Interviewer: The target is an Fe-S oxidoreductase from unclassified Candidatus Bathyarchaeota, possibly just one domain of it.

Target sequence: MVTIGEPHIVMPMFDTRLRFECQKCGACCSFSLKRLKIVPLELYPAEVARLSRLGYSSEFRRIRNRFFLNMDGRGVCPFLTRDRLCGLRLETGWTPINCRLFPFTLYTRDGIHVLTVNWEYAARVGCRGFGHGPTIAERISEYEKIAWEIDRLIEAMRL

Starting binder: NEFEKILELMRILLEFTKKLLEIVQEKGRNPSKKQKRMIKIYKFHIEILIESIKKMEKFIKENQ

Modelled complex:
């Protein structure tokens, strides 16, 4: 009860008895952008800077004032390996926030973070994580850590 | 189906959140700092729920 809103920074907009655990199937890293009408995973500007420092300047694309993973013509992430693992995670130990969140989304405004499920995208890519693992309620601290990371990335943009 | 159940739960949550907002905005009271924060939270939640419901309605319609 008291964890809703203060100083709690993540508010789920769904029944948190929902179970989810990534099955590492690669579905969200390899999908047809055109056929599925899915936008590539968006990157924060600070994440773009990090990718550039790591030598991955060609692995993202700018569209207007937003940055996205540079999926190829078949919708395959540039970091997806032949073994269906994330090469970025394997080499650096880090992945972009929205890769870690999928199929969830954290909407952020003024330090308020709303956790939602992108049911459309999850269904379209065939994400197999639902029904597995602990409940979101049991894992809420993981999303709180991501929310604090987002706040740091947003603050960095003001400078 | 399962998506229609999810949509109905979203609608219930939206109406519940609207009621919470009304309670926090009781007439004749000047909101405290905490109450002002809760108002911002509920308004943001309502905004996101409305958008999510619209997306789910479209998704269900397109897949009938």
């Amino acid at each position: 009860m008291v964890t809703i809103g203060e100083p709690h920074i993540v508010m789920p907009m769904f029944d948190t008895r929902l179970r989810f655990e990534c099955q590492k199937c690669g579905a969200c890293c390899s999908f047809s952008l055109k056929r599925l009408k899915i936008v590539p995973l968006e990157l924060y500007p600070a994440e773009v800077a990090r990718l550039s420092r790591l030598g991955y300047s060609s692995e993202f694309r700018r569209i207007r004032n937003r940055f996205f993973l540079n999926m190829d013509g078949r919708g395959v992430c540039p970091f997806l390996t032949r073994d269906r693992l994330c090469g970025l995670r394997l080499e650096t130990g880090w992945t972009p926030i929205n890769c870690r969140l999928f199929p969830f989304t954290l909407y952020t405004r003024d330090g308020i973070h709303v956790l939602t499920v992108n049911w459309e995208y999850a269904a379209r890519v065939g994400c197999r994580g639902f029904g597995h693992g602990p409940t979101i309620a049991e894992r809420i601290s993981e999303y709180e850590k991501i929310a604090w990371e987002i706040d740091r990335l947003i603050e960095a943009m003001r400078l | 189906n399962e998506f229609e159940k999810i949509l109905e739960l979203m609608r219930i949550l939206l109406e519940f959140t609207k009621k919470l907002l009304e309670i926090v905005q009781e007439k004749g009271r000047n909101p405290s700092k905490k109450q002002k924060r809760m108002i911002k939270i509920y308004k943001f939640h309502i905004e996101i729920l409305i958008e999510s419901i619209k997306k789910m309605e479209k998704f269900i319609k397109e897949n009938q």

Designer: All the structures and outcomes here are computed by a structural model, so they are plausible but unmeasured.

Interviewer: The first round makes M38K and K55R in the binder. Keep or toss?

Designer: Keep; predicted binding improves greatly, making this the current lead. Both sit in the binder's second helix, and position 38 has no lasting target contact before or after. K55 only grazes the target's Y107, whereas R55 rests against its E120. Binder E62 also gains a salt bridge to target K37. Arginine's long, positive side chain suits a nearby glutamate, though neither mutation is tested alone.

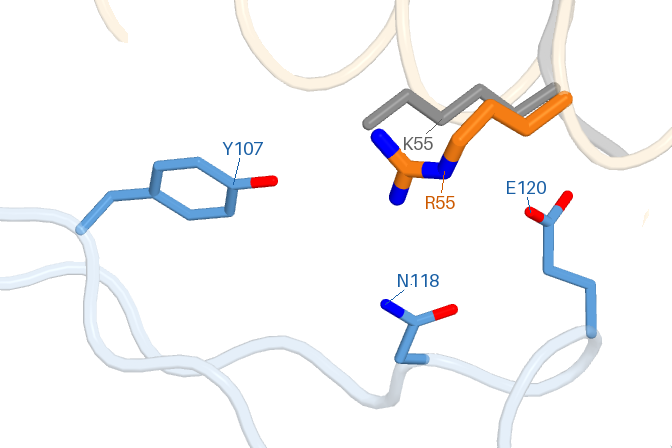
K55R near target Y107, N118 and E120, with the old side chain gray, the new one orange and target residues blue. These views use one predicted model apiece and draw its polar contacts as dashes; the discussion ignores those that don't recur across predictions.

Interviewer: Is it true that R37P with L49Y would leave binding unaffected?

Designer: No, it is predicted to drop sharply. Binder R37 hydrogen-bonds to the backbone of target D110 and lies against I112; proline does neither and may distort the helix. Y49 meets target M13 as leucine does, but binder H45 loses that methionine. The lost arginine contacts are a plausible cause, without clearing the tyrosine.

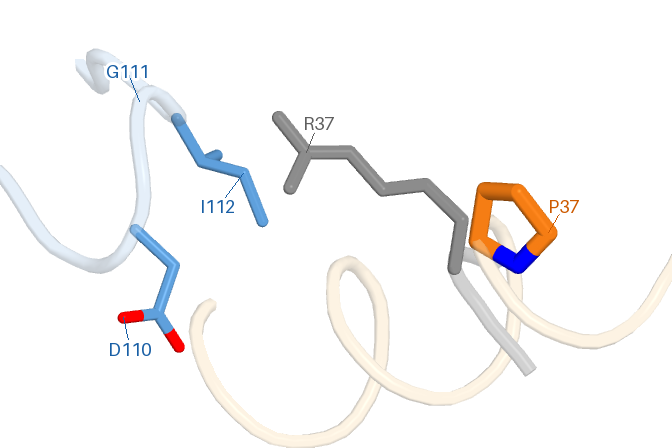
R37P near target D110, G111 and I112.

Interviewer: Does F44Y with F59M hurt binding?

Designer: Yes, badly, in the model, which no longer places the binder reliably. In the lead, F44 nestles among the target's strand residues Y107, T108, R109, I112 and V114, while F59 covers E120, A123 and R124 on a target helix. One mutation adds a hydroxyl and the other removes a ring, and their effects can't be separated.

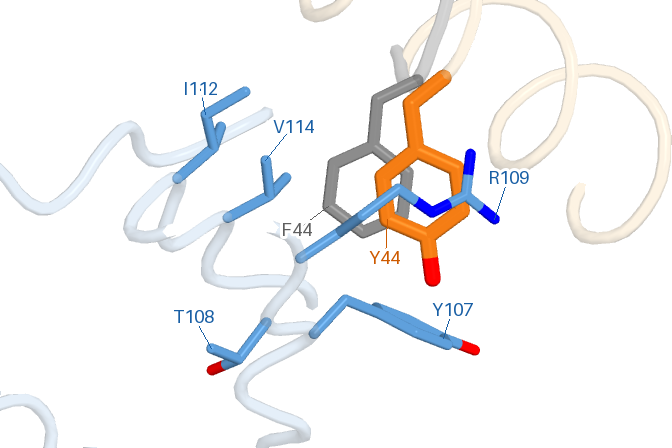
F44Y, laid onto the earlier pose, among target Y107, T108, R109, I112 and V114.

Interviewer: What verdict would you give R55Y?

Designer: Very unfavourable; predicted binding falls, and no dependable pose remains. Tyrosine replaces the arginine that lies against target E120. I infer that this acidic spot favours a flexible, positive side chain over a neutral ring.

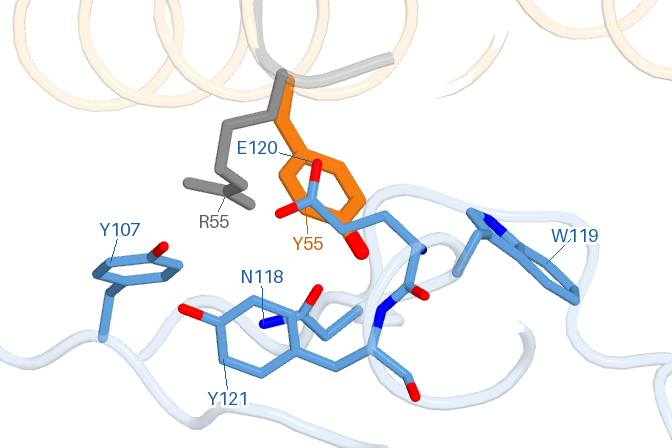
R55Y, laid onto the earlier pose, near target Y107, N118, W119 and E120.

Interviewer: Would F44Y with I48P bind weaker or stronger than the current lead?

Designer: Much weaker, the model predicts, and the pose is uncertain. Binder I48 sits a helical turn from F44 and touches target M13, Y107 and V114. Proline offers less hydrophobic reach and tends to break helices, but position 44 changes too, so the blame may be shared.

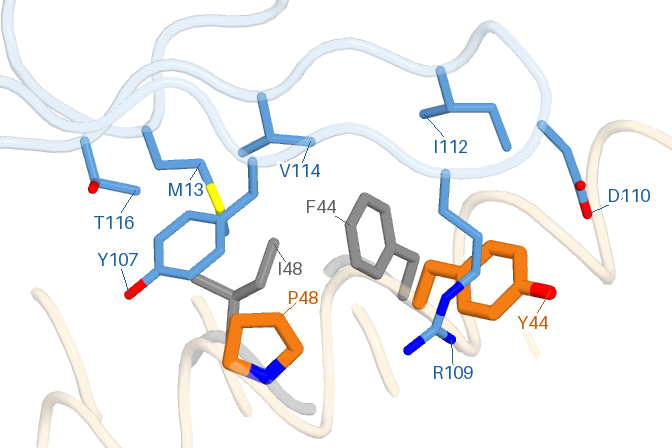
F44Y and I48P, laid onto the earlier pose, near target M13, Y107, R109, I112 and V114.

Interviewer: Up, down or flat: binding after I41R and F44T?

Designer: Far down in the prediction, with no settled placement. The lead's I41 lies against target M11 and I112, next to the site F44 fills. Adding a charge there while shrinking the ring to a small polar group probably spoils a continuous hydrophobic patch.

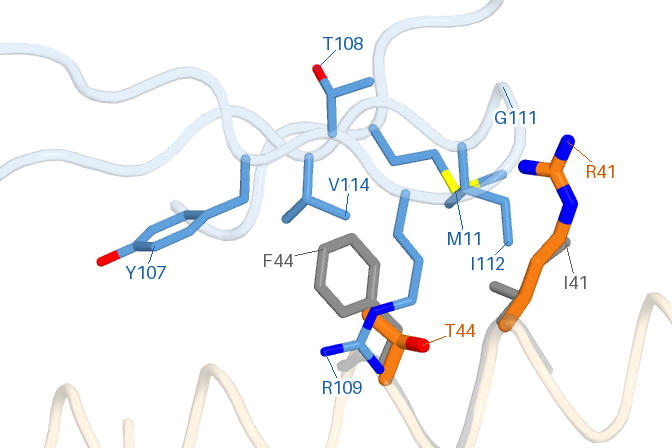
F44T and I41R, laid onto the earlier pose, near target M11, Y107, I112 and V114.

Interviewer: I41Y with I48Y: keep or toss?

Designer: Toss; computed binding is much worse, and the docking is unreliable. These isoleucines flank F44, one meeting target M11 and I112, the other M13, Y107 and V114. Tyrosines are bulkier and more polar, and one or both may not fit.

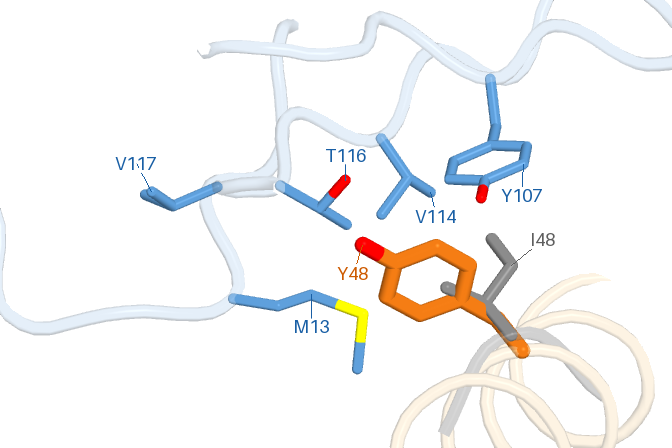
I48Y, laid onto the earlier pose, near target M13, Y107, V114 and T116.

Interviewer: Would E51H leave binding unaffected?

Designer: No, predicted binding rises, and this becomes the current lead. E51, on the second helix, makes no lasting contact with the target. Histidine both lies against target Y107 and hydrogen-bonds to it, as a polar ring is well suited to do. Binder K40 also gains a salt bridge to D110 and contact with I112. The gain comes despite some lost packing at binder F3, I41 and R55, and despite binder E62 approaching the like-charged E120.

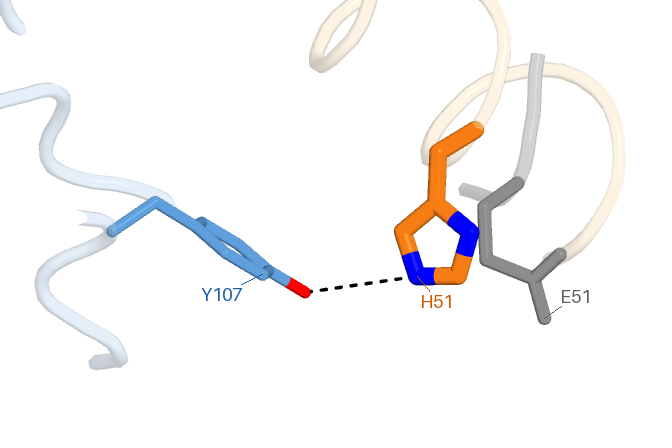
E51H beside target Y107.

Interviewer: Does H45D with F59N hurt binding?

Designer: Yes, a large loss is predicted, with no trustworthy pose. Binder H45 touches target M11, M13 and V114, a greasy setting for aspartate's charge. F59 covers target E120 and A123, and asparagine has much less surface to offer. Either change could be responsible.

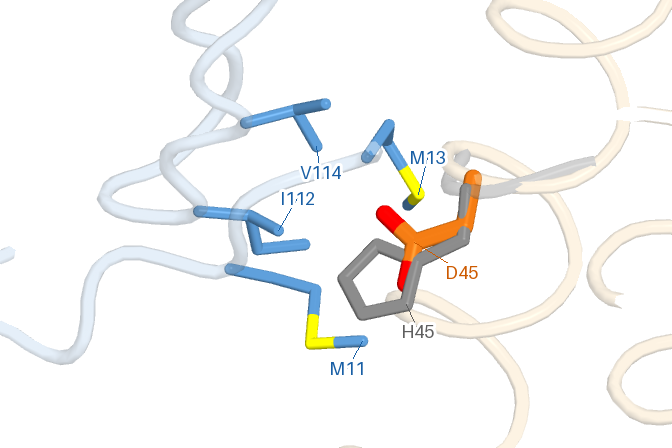
H45D, laid onto the earlier pose, near target M11, M13, I112 and V114.

Interviewer: What's your verdict on F3I with R55H?

Designer: Strongly unfavourable in the model, which can't settle on a pose. In this lead, F3 on the binder's first helix touches target W119, while R55 hydrogen-bonds to N118 and forms a salt bridge with E120. Histidine is shorter and mostly uncharged, so the result fits the earlier loss with R55Y, though F3I may contribute.

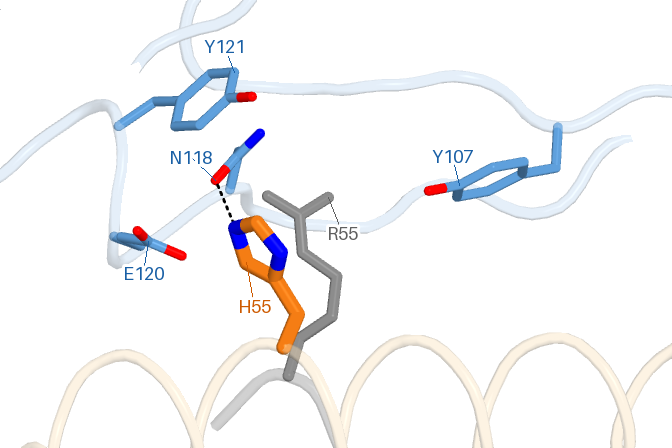
R55H near target Y107, N118, E120 and Y121.

Interviewer: Would the binder's R37K variant be weaker or stronger?

Designer: Weaker, according to the prediction. Lysine keeps the charge but loses arginine's hydrogen bond to the D110 backbone and its contact with I112. Binder K40 lets go of those same target residues. This suggests that the target loop needs arginine's reach and hydrogen-bonding head, beyond mere positive charge.

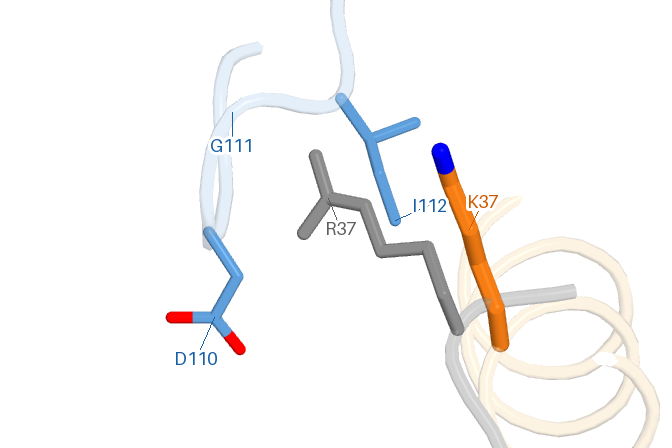
R37K near target D110, G111 and I112.

Interviewer: Up, down or flat after F44N and I48V?

Designer: Steeply down, as computed, and the binder's position is unclear. Both side chains shrink where they face target Y107 and V114, and position 44 turns polar. That probably leaves the strand surface poorly covered, though it doesn't show how valine alone would fare.

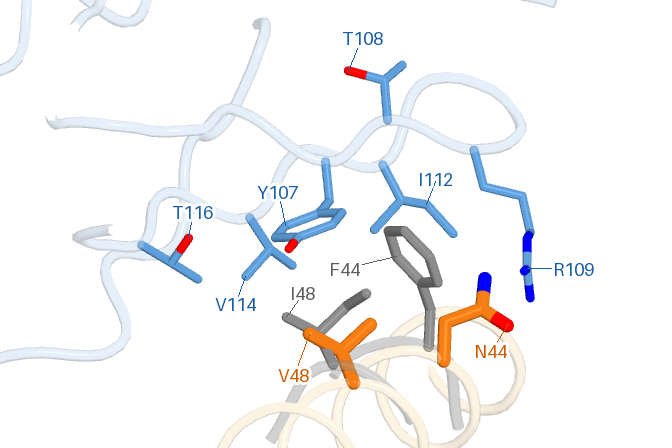
F44N and I48V, laid onto the earlier pose, near target Y107, R109, I112 and V114.

Interviewer: M10Y with S52L: keep or toss?

Designer: Keep; modelled binding improves, giving a new current lead. S52 scarcely reaches target T116, whereas leucine rests against it, plausibly filling a gap. On the first helix, M10 brushes target W119, and Y10 still only brushes M13, V117 and W119. Elsewhere, binder I41 regains M11, I48 regains M13, and F3 shifts from W119 to A123, while L13 loses its M13 contact and K40 its salt bridge. Leucine makes the clearer new contact, but the credit belongs to the pair.

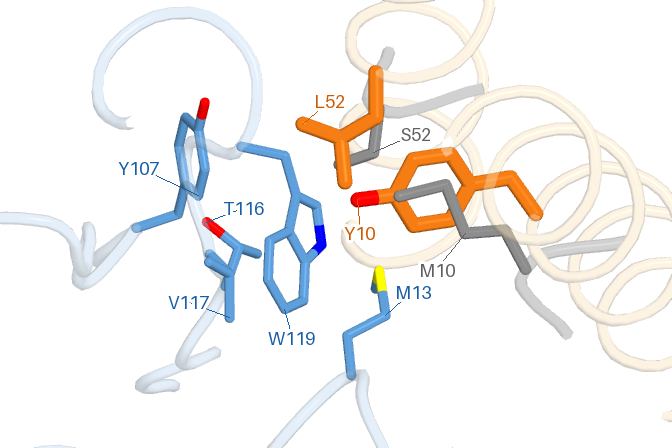
S52L and M10Y near target M13, T116, V117 and W119.

Interviewer: Is binding unaffected by F44W with M56Y?

Designer: No, it is predicted to fall a long way. W44 keeps most of phenylalanine's partners but loses target V114. M56 lies against target W119 and E120, and Y56 does too, adding hydrogen bonds. However, binder L52 comes away from T116, and R55 from N118 and E120. The larger rings may shift the helix, costing more than the new bonds repay.

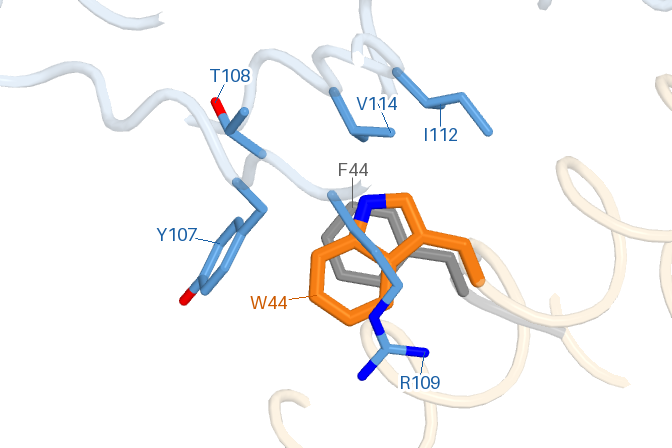
F44W among target Y107, T108, R109, I112 and V114.

Interviewer: Does I48R hurt binding?

Designer: Yes, severely, the model suggests. Arginine still reaches target Y107 and V114 but loses M13. Binder H51 loses its hydrogen bond to Y107, and I41 its contact with M11. New first-helix contacts with target M13 and F14 don't compensate. A long, charged side chain seems poorly suited to this hydrophobic spot.

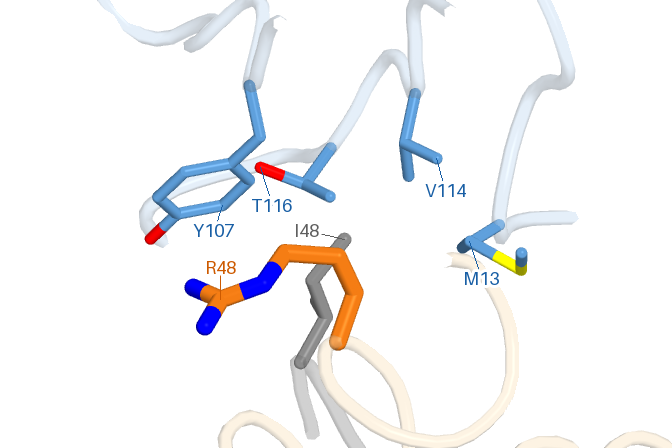
I48R near target M13, Y107, V114 and T116.

Interviewer: And the verdict on T17V with Y42F?

Designer: Neutral; predicted binding is about level, so the current lead stays. Positions 17 and 42, on the first and second helices, have no lasting target contact before or after, which may be why losing their hydroxyls matters little. Binder R55 loses packing with N118, and M56 with W119, at no evident cost.

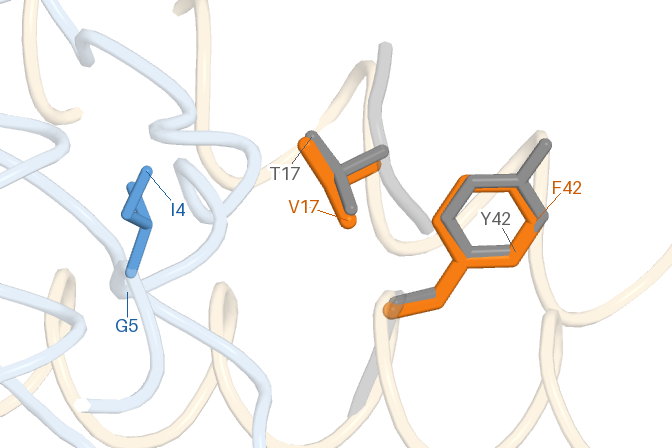
Y42F and T17V, shown with target I4 and G5.

Interviewer: Would I41L with F44Y bind weaker or stronger than the current lead?

Designer: Weaker, most likely, in the model. L41 keeps target M11 and I112, while Y44 keeps all of phenylalanine's partners and adds a hydrogen bond to the T108 backbone. So tyrosine can fit here. But binder R37 loses packing with I112, H45 with M11, and R55 with N118. The mutated residues' own contacts don't explain the decline; small shifts around them might.

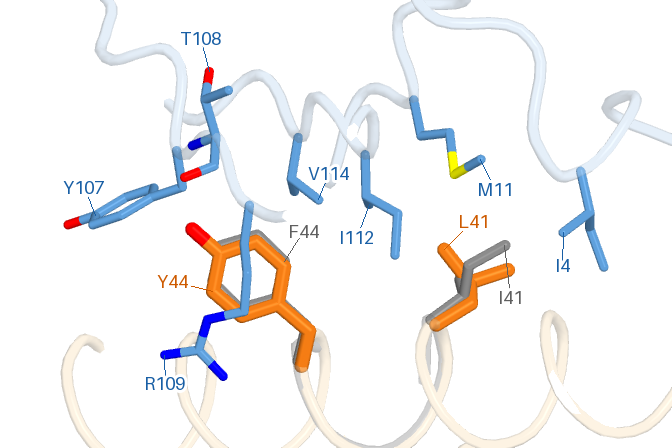
F44Y and I41L near target M11, Y107, T108, R109, I112 and V114.

Interviewer: Which design comes out best overall?

Designer: The one carrying M10Y, M38K, E51H, S52L and K55R. It is predicted to bind far better than the start, with a confidently modelled interface.

Final binder: NEFEKILELYRILLEFTKKLLEIVQEKGRNPSKKQKRKIKIYKFHIEILIHLIKRMEKFIKENQ

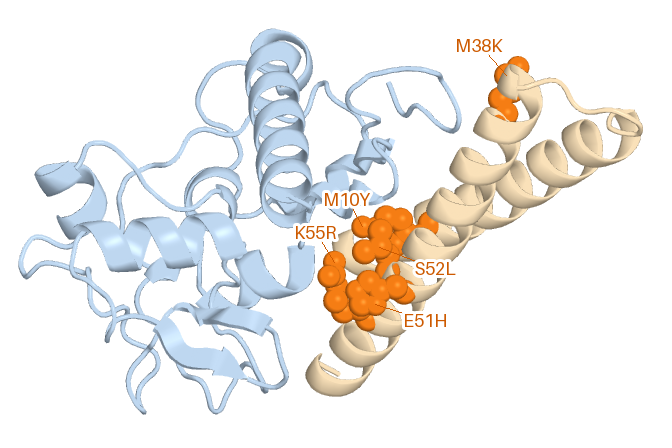
The final complex, with the target pale blue, the binder pale orange and side chains that differ from the start as orange spheres.

Interviewer: What does this target want from a binder?

Designer: The predictions favour a helix with a hydrophobic centre, with F44 among the target's Y107, T108, R109, I112 and V114, flanked by isoleucines at 41 and 48. Binder H45 and L49 extend that patch over the target's methionines, and L52 reaches T116. Farther along, M56 and F59 cover the target helix from W119 to R124, supported by F3 and I6 from the first helix.

Around that core, they favour arginine at 37 for the D110 backbone, histidine at 51 for Y107, and arginine at 55 for E120. Binder E47 and E62 form salt bridges with target R109 and R124.

They argue against replacing either arginine, putting charge at 48, or introducing proline into this helix. Larger rings and small polar residues in the core also fare poorly, as does every variant that alters F44, although all of those come as paired mutations. An extra hydrogen bond is not expected to pay when the surrounding packing is lost.